Q: How can a small protein hold on to a site where exposed strands and loops mix greasy and aromatic side chains with charges of both signs? The target is a DUF1566 domain-containing protein from Oxalobacteraceae, possibly just one domain of it, and the binder is a 65-residue minibinder.

Target sequence: MYNICLPMHARHKTEGAIAGERYAGVMPGHDGGASSQLFLLPGEADALSWQAALDWAAARGACLPTRSELALLHANLPHAFPDAWYWSSEADAILPRMAWSHDFDNGTQYNFRKTYSGRACAVRQVDVAPSAAAPIPLQQGERYAGLILGTDRAPDYHLLLQPGEFELECQTWQAASAWAASLGHSLPDRREQTLLYATLKDAFRPNWYWSCEPGDIEDEAWCKDFDTGVSYQNAREFDGYARCVRRVFA

Starting binder: MILEKRKIEFKGKDAYELAIKEEDAEKVEKFVDKYGDVPARTRRDPDNNIVIDIIVNAEQLKELE

In silico complex, binder last:
């Protein structure tokens, strides 16, 4: 029974914040696990080795973000970062001299030699207390991706990945868009794709997927490569993968 | 060592993305130690094998071929 355990969200998004921190959204729990809220600490460092970045964050009573947390920061707080890469807290198990990073230019996640110089930011995780939590009702087969923070006067909303088999359908952008609409849903936009990459990457093929956004160039549309994390534009007549999302406003 | 080679654009410059066998991980680390600025990643392919990708320029590619 896939819908037995519902994800929980905080009723007040600044609950647990320390002065100067910025709320970055929700990291959904695993099956049956509690969600956590992510807070970005003020300030950053540059020109640090990976170990120095870990030590810098720890000295502030915080952590370097994981790759998933960096993608969440990118989705919800993109304007807090320059177009540059930042160290994550994750070493590479296969290449032990290297550690993972996230590039806020285009969403790419690669690793670099631990002794290379990189940027760092610091985050703090706060579990959602039962008294401050509310369930997010999932429909059959939906997966909870997390909270999209609204910009300007737009409200926050919860993002739900629709059920369906990944990767069995390659469609032009028009056909993928029409398919999503026929189901009463939509293709995700780029911010939503970044959140999906952060929290539900394993639900996608390591290949590229259409977004709902027309490109800056005529006859192109935006897409995201769910292997590398890069967002880029492709010609609309190319066959791409597609998944639908549903939005639930809080 | 090289399973696949793909010409790409990386950070506005011509580059090559190379897929490398897991068994050559030590060679990749020695290569990265030498150059320092080689982006890499590890992944699983559709057959669940570990693959290492690196991004190199044309000069670096010559050294690996």
């Amino acid at each position: 029974m896939y819908n037995i355990c519902l994800p929980m969200h905080a009723r007040h998004k600044t609950e647990g914040a320390i002065a100067g921190e910025r709320y970055a959204g929700v990291m959904p729990g695993h099956d049956g696990g509690a969600s956590s809220q992510l807070f970005l600490l003020p300030g950053e460092a540059d020109a640090l080795s990976w170990q120095a970045a870990l030590d810098w964050a720890a000295a502030r009573g915080a952590c370097l973000p994981t790759r998933s947390e960096l993608a969440l920061l990118h989705a919800n707080l993109p304007h807090a970062f320059p177009d540059a890469w930042y160290w994550s807290s994750e070493a590479d198990a296969i290449l032990p001299r290297m550690a993972w990073s996230h590039d806020f230019d285009n969403g790419t996640q690669y690793n670099f030699r631990k002794t290379y110089s990189g940027r760092a930011c610091a985050v703090r995780q706060v579990d959602v207390a039962p008294s401050a939590a509310a369930p997010i009702p999932l429909q059959q087969g939906e997966r909870y991706a997390g909270l999209i923070l609204g910009t300007d006067r737009a409200p926050d909303y919860h993002l739900l990945l629709q059920p369906g088999e990944f990767e069995l359908e390659c469609q032009t952008w028009q056909a993928a868009s029409a398919w999503a609409a026929s189901l009463g849903h939509s293709l995700p936009d780029r911010r939503e794709q970044t959140l999906l990459y952060a929290t539900l990457k394993d639900a996608f093929r390591p290949n590229w997927y259409w977004s709902c956004e027309p490109g800056d160039i005529e006859d192109e549309a935006w897409c995201k490569d769910f292997d590398t994390g890069v967002s880029y534009q492709n010609a609309r007549e190319f066959d791409g993968y597609a998944r639908c999302v549903r939005r639930v406003f809080a | 060592m090289i399973l696949e080679k793909r010409k790409i654009e990386f950070k506005g410059k011509d580059a090559y993305e190379l897929a490398i066998k897991e068994e050559d991980a030590e060679k990749v680390e020695k290569f990265v130690d030498k150059y320092g600025d080689v982006p890499a990643r590890t992944r699983r392919d559709p057959d669940n094998n570990i693959v290492i990708d690196i991004i190199v320029n044309a000069e670096q590619l010559k050294e690996l071929e």

A: It has to cover the nonpolar patches while giving nearby polar groups partners to replace water. All structures and binding effects here are computed predictions, not measurements. In the starting model, the binder's third strand pairs with the target's backbone at N111, and its first helix lies against target L95 through M98. Each variant is compared with the parent, the best design up to that point.

Q: What happens with E29L and A40L together?

A: The pair is disfavored by the calculation. In the helix, binder E29 packs against target L95, P96 and R97 and hydrogen-bonds to the R97 backbone. Leucine cannot make that side-chain bond and touches only target M98. On the third strand, L40 keeps the pairing with target N111 but loses another backbone hydrogen bond to it. Neither edit is kept.

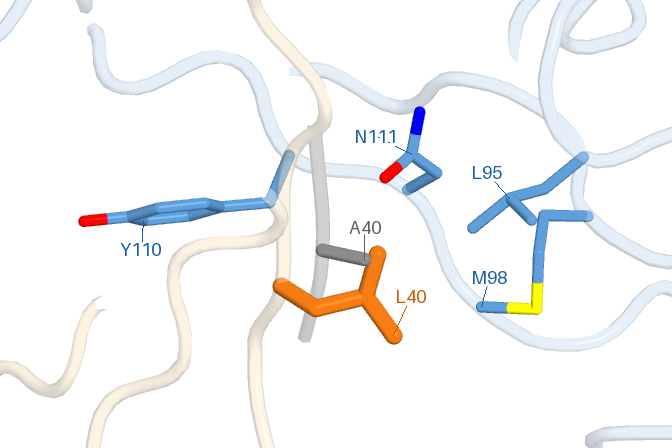
A40L near target L95, M98, Y110 and N111, with the old side chain gray, the new one orange and target residues blue. Only one of the repeated predictions is pictured each time, with dashes for its possible hydrogen bonds; the text goes by what most predictions agree on, which may be fewer bonds.

Q: And A40L alone?

A: The calculation is indifferent, so the parent stays. Leucine retains the alanine's contact with target M98 and adds packing on N111, again at the cost of a backbone hydrogen bond. This suggests that the previous setback comes from E29L, alone or in combination.

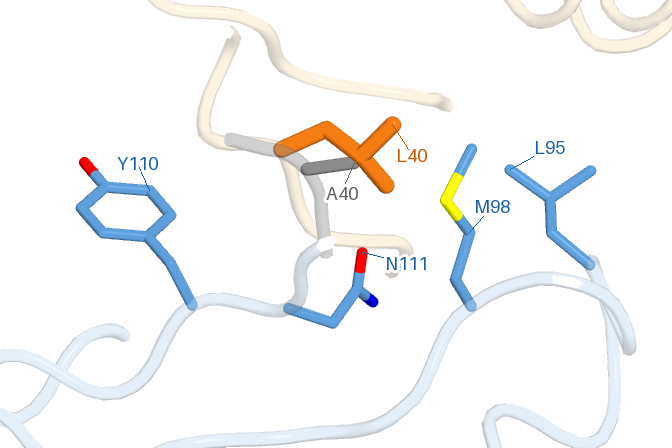
A40L beside target L95, M98, Y110 and N111.

Q: What about R41Q, next along that strand?

A: It is disfavored. Binder R41 lies against target W100, Y110 and T228 and forms a salt bridge with D227. Glutamine preserves the packing and hydrogen-bonds to the target's Q109 backbone, but the bridge goes, as does binder E17's hydrogen bond to target Y110. The positive charge probably matters, so arginine stays.

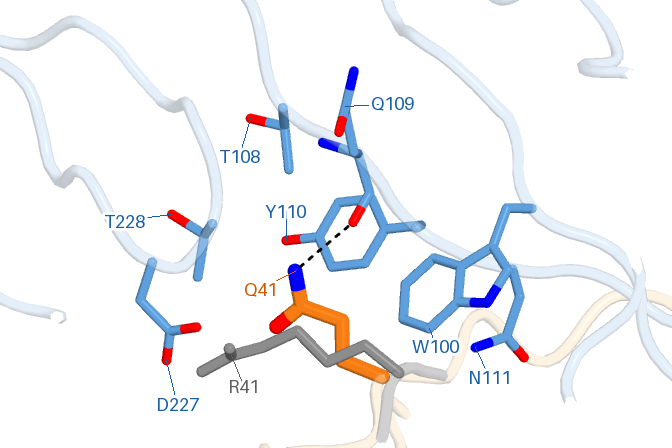
R41Q among target residues including W100, Q109, Y110 and D227.

Q: How do D37W and R41Y fare?

A: The calculation strongly disfavors them, and gives no reliable bound structure. Tyrosine cannot replace the salt bridge to target D227, and tryptophan adds considerable bulk where binder loop residue D37 meets target Y116. Either could be responsible.

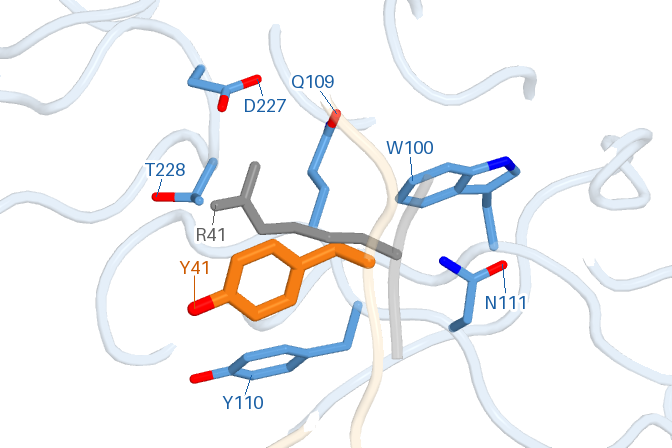
R41Y with target residues including W100, Y110 and D227.

Q: What does A40N do?

A: This edit is favored and gives a new parent. Asparagine keeps the alanine's strand pairing and contact with target M98, while packing on N111 and hydrogen-bonding to it through its side chain. Leucine also reaches N111 without any benefit, so the small amide's polarity is the likely advantage, despite some lost packing elsewhere.

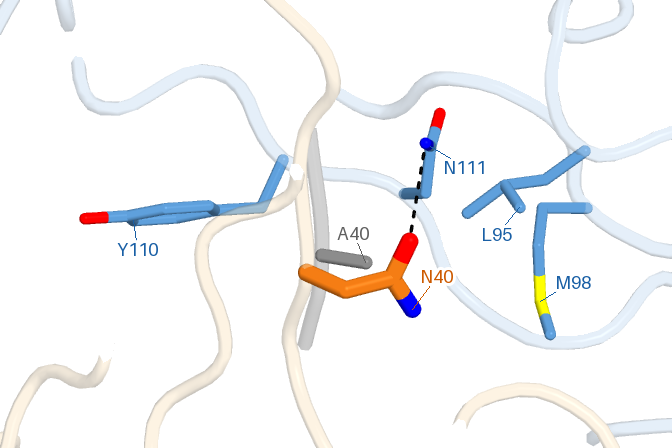
A40N beside target L95, M98, Y110 and N111.

Q: Suppose that parent receives V32T and G36E.

A: The calculation favors the pair, and both are carried forward. In the helix, threonine is about the size of valine and still rests on target M98, but its hydroxyl can hydrogen-bond to R113. In the loop, glycine hardly reaches the target, whereas E36 lies against R113, T115 and Y116 and hydrogen-bonds to T115. Binder E29 also gains a backbone hydrogen bond to target R113. Both edits plausibly suit this polar patch, but their contributions cannot be separated.

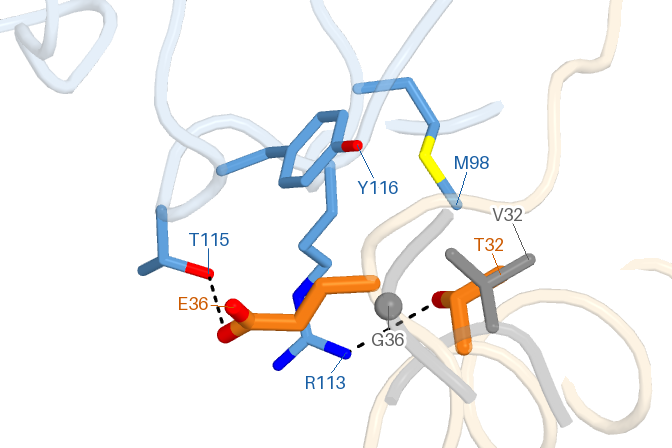
G36E and V32T with target M98, R113, T115 and Y116.

Q: What about E26D with D37S?

A: They too are favored, and join the parent. Binder position 26, in the helix, makes no lasting target contact with either side chain, and S37 rests on target Y116 as the aspartate does. Binder D33 gains packing on target R113, but the contacts do not clearly explain the improvement or assign it to either edit.

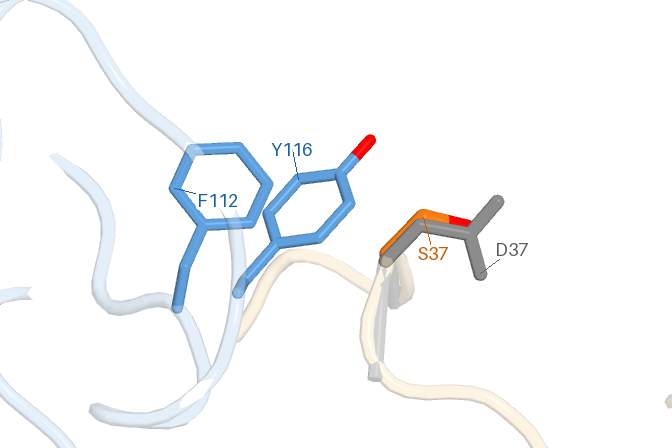
D37S near target F112 and Y116.

Q: How is E29P received?

A: It is strongly disfavored, with no dependable placement on the target. Proline gives up the glutamate's hydrogen bond to the target's R97 backbone and has little reach toward L95 and P96. It also lacks the backbone NH that a helix uses, so it may distort this part of the binder.

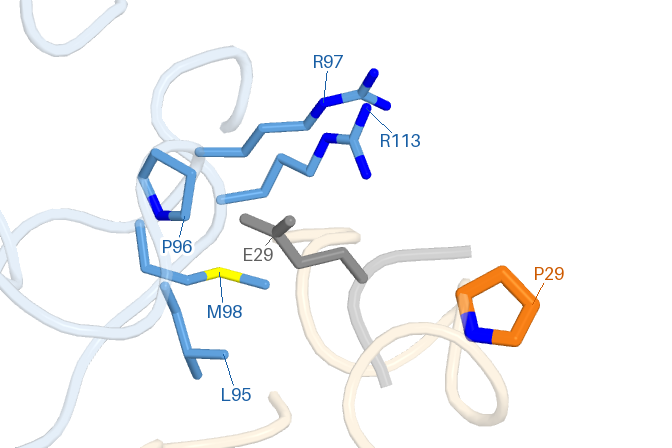
E29P laid onto the parent's pose, by target L95, P96, R97, M98 and R113.

Q: And A19T with E22K?

A: The calculation heavily disfavors these, and the binding arrangement becomes uncertain. Neither A19, on the binder's second strand, nor E22, in a loop, steadily touches the target in the parent, so contacts offer no explanation. The added branching or the reversed charge might disturb the binder's own fold.

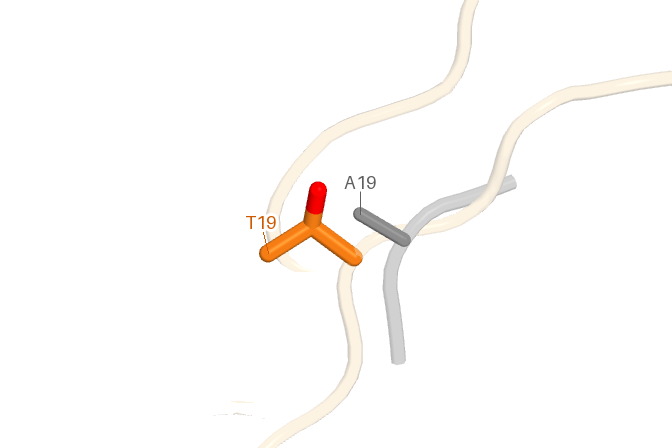
A19T laid onto the parent's pose, with no target residue close enough to draw.

Q: What follows from K30E?

A: It comes out neutral and is not adopted. This helix position stays clear of the target with either charge. Neighboring E29 loses its packing on target L95 and P96 and its bond to the R97 backbone, a caution against treating those contacts as indispensable.

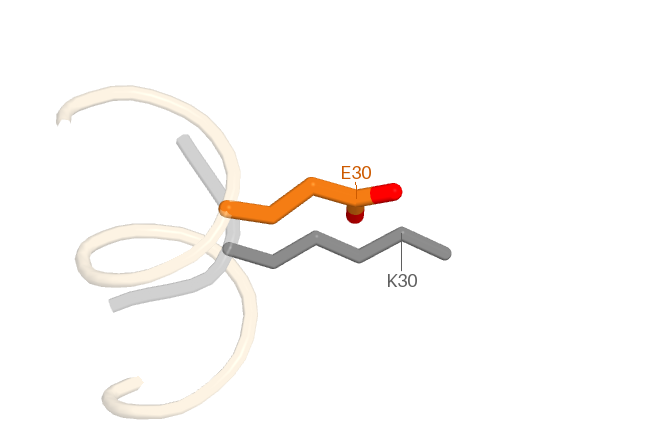
K30E, with no target residue close enough to draw.

Q: How about D33I and I52M?

A: That variant is strongly disfavored and cannot be placed with confidence. Binder D33, in the helix, forms salt bridges with target R97 and R113, which isoleucine cannot do. On the fourth strand, flexible methionine replaces a branched side chain that packs on target L95. Losing the acid is the more obvious suspect, though neither edit is tested alone.

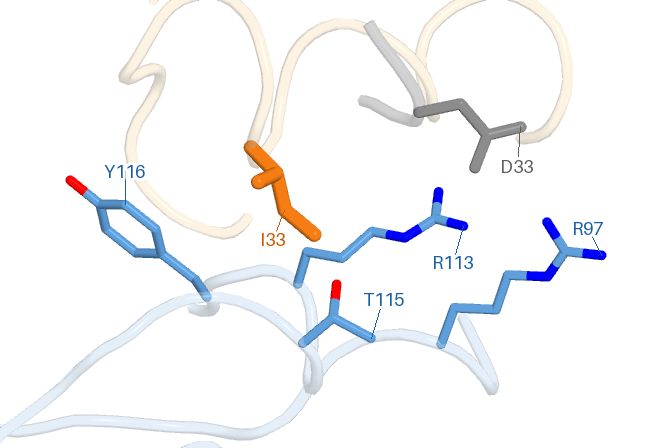
D33I laid onto the parent's pose, near target R97, R113, T115 and Y116.

Q: What do N40Y and R43K do on the third strand?

A: They are disfavored by a wide margin. Tyrosine maintains the strand pairing and the packing on target M98 and N111, but loses the asparagine's side-chain hydrogen bond. Binder R43 only grazes target D227, and lysine has no steady contact. Binder R41 gains hydrogen bonds to the target backbone, while E29 loses its bond to R97. The large ring may shift the fit, although R43K could contribute.

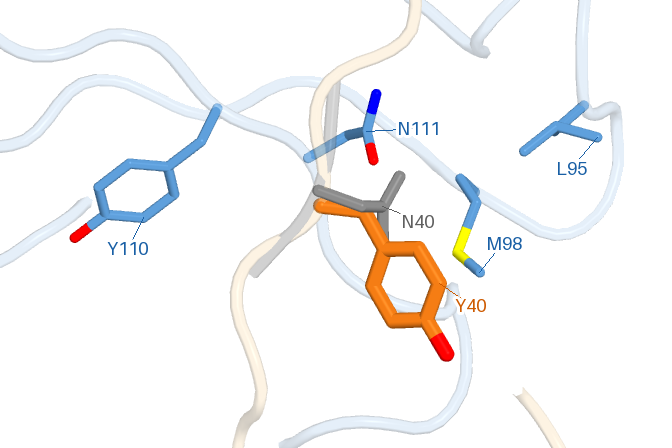
N40Y beside target L95, M98, Y110 and N111.

Q: What is the result for T32E and T42L?

A: The calculation strongly disfavors them and yields no trustworthy complex. Binder T42, on the third strand, hydrogen-bonds to target D92 while packing on I94 and L95, and leucine has no hydroxyl for that bond. Glutamate at 32 might attract target R113, but it brings a longer, charged side chain to where threonine rests on nonpolar M98. Either mismatch could account for the result.

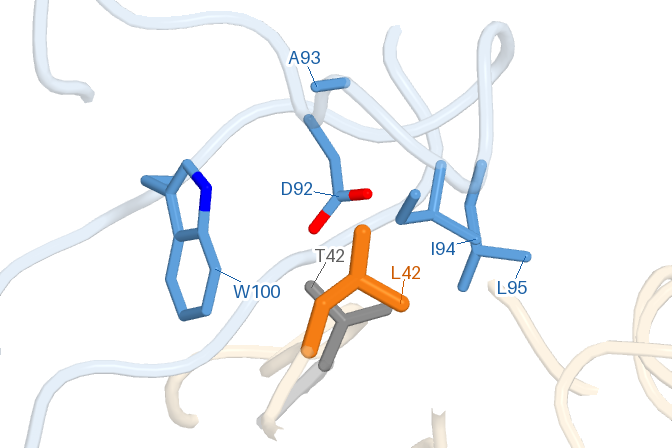
T42L laid onto the parent's pose, with target D92, A93, I94, L95 and W100.

Q: And E29M with N40H?

A: This combination is sharply disfavored. Methionine packs on target R97 and M98, giving up L95, P96 and the glutamate's hydrogen bonds. Histidine keeps the strand pairing and reaches target F112, but lacks the side-chain bond to N111. Binder D33 and E36 also lose packing on target R113. The new contacts apparently fail to make up for those lost, with blame unresolved between the edits.

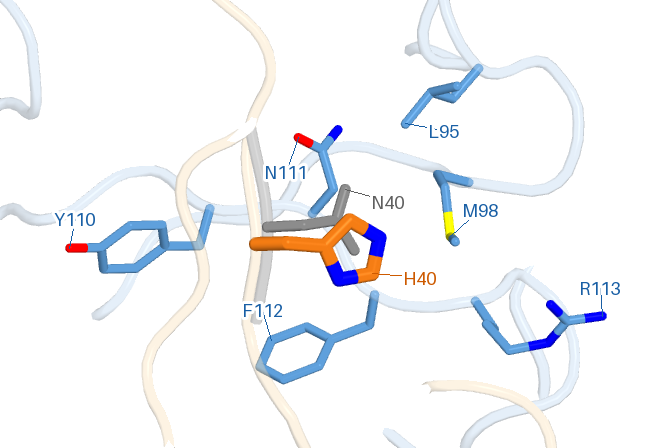
N40H among target residues including M98, N111, F112 and R113.

Q: What about V38H and I50L?

A: They are strongly disfavored, leaving the bound position in doubt. Binder loop residue V38 only brushes target N111 and F112, while I50, on the fourth strand, packs on target I94. A polar ring or different branching might upset local packing, but the contacts do not settle the cause.

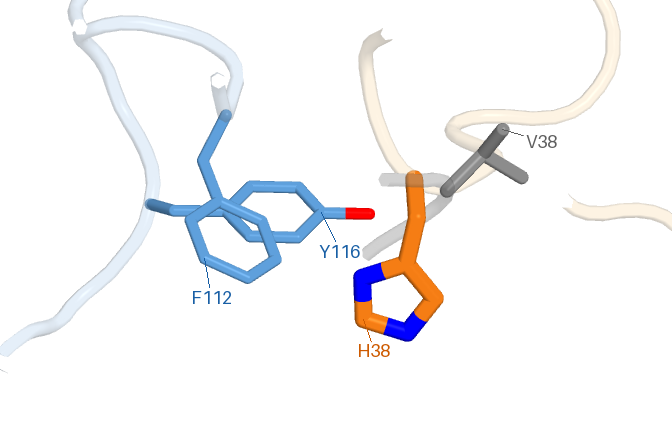
V38H near target F112 and Y116.

Q: Which design is best overall?

A: The one carrying E26D, V32T, G36E, D37S and A40N. The calculation favors it strongly over the start and models its interface with confidence.

Final binder: MILEKRKIEFKGKDAYELAIKEEDADKVEKFTDKYESVPNRTRRDPDNNIVIDIIVNAEQLKELE

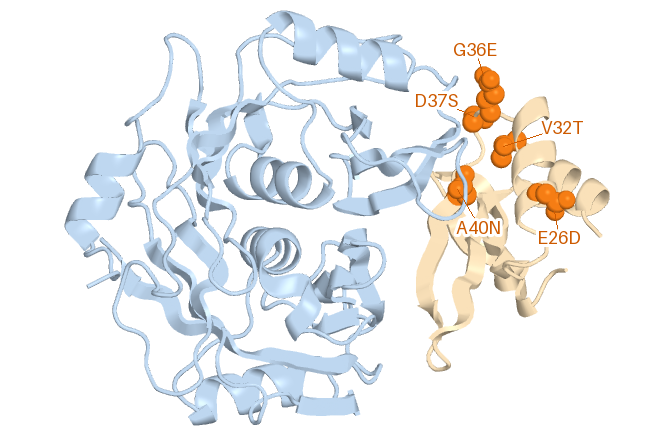
The whole final complex, with the target pale blue, the binder pale orange and side chains that differ from the start as orange spheres.

Q: So what does this target want from a binder?

A: The predictions favor a strand paired with target N111, with a small amide at binder position 40, arginine at 41 reaching target D227, and threonine at 42 meeting target D92. Around target R97, R113 and T115, they favor acidic and hydroxyl side chains, as in binder E29, T32, D33 and E36, with S37 beside target Y116. Nonpolar cover comes from binder I50 and I52 on target I94 and L95, and from binder P39 and I55 on target Y110, while binder K11 pairs with target D103.

They argue against proline at 29 and against removing the charge at 41. More tentatively, since the evidence comes from paired edits, they discourage rings at 40, greasy replacements at 29, 33 and 42, and assuming that a position away from the target is free to change.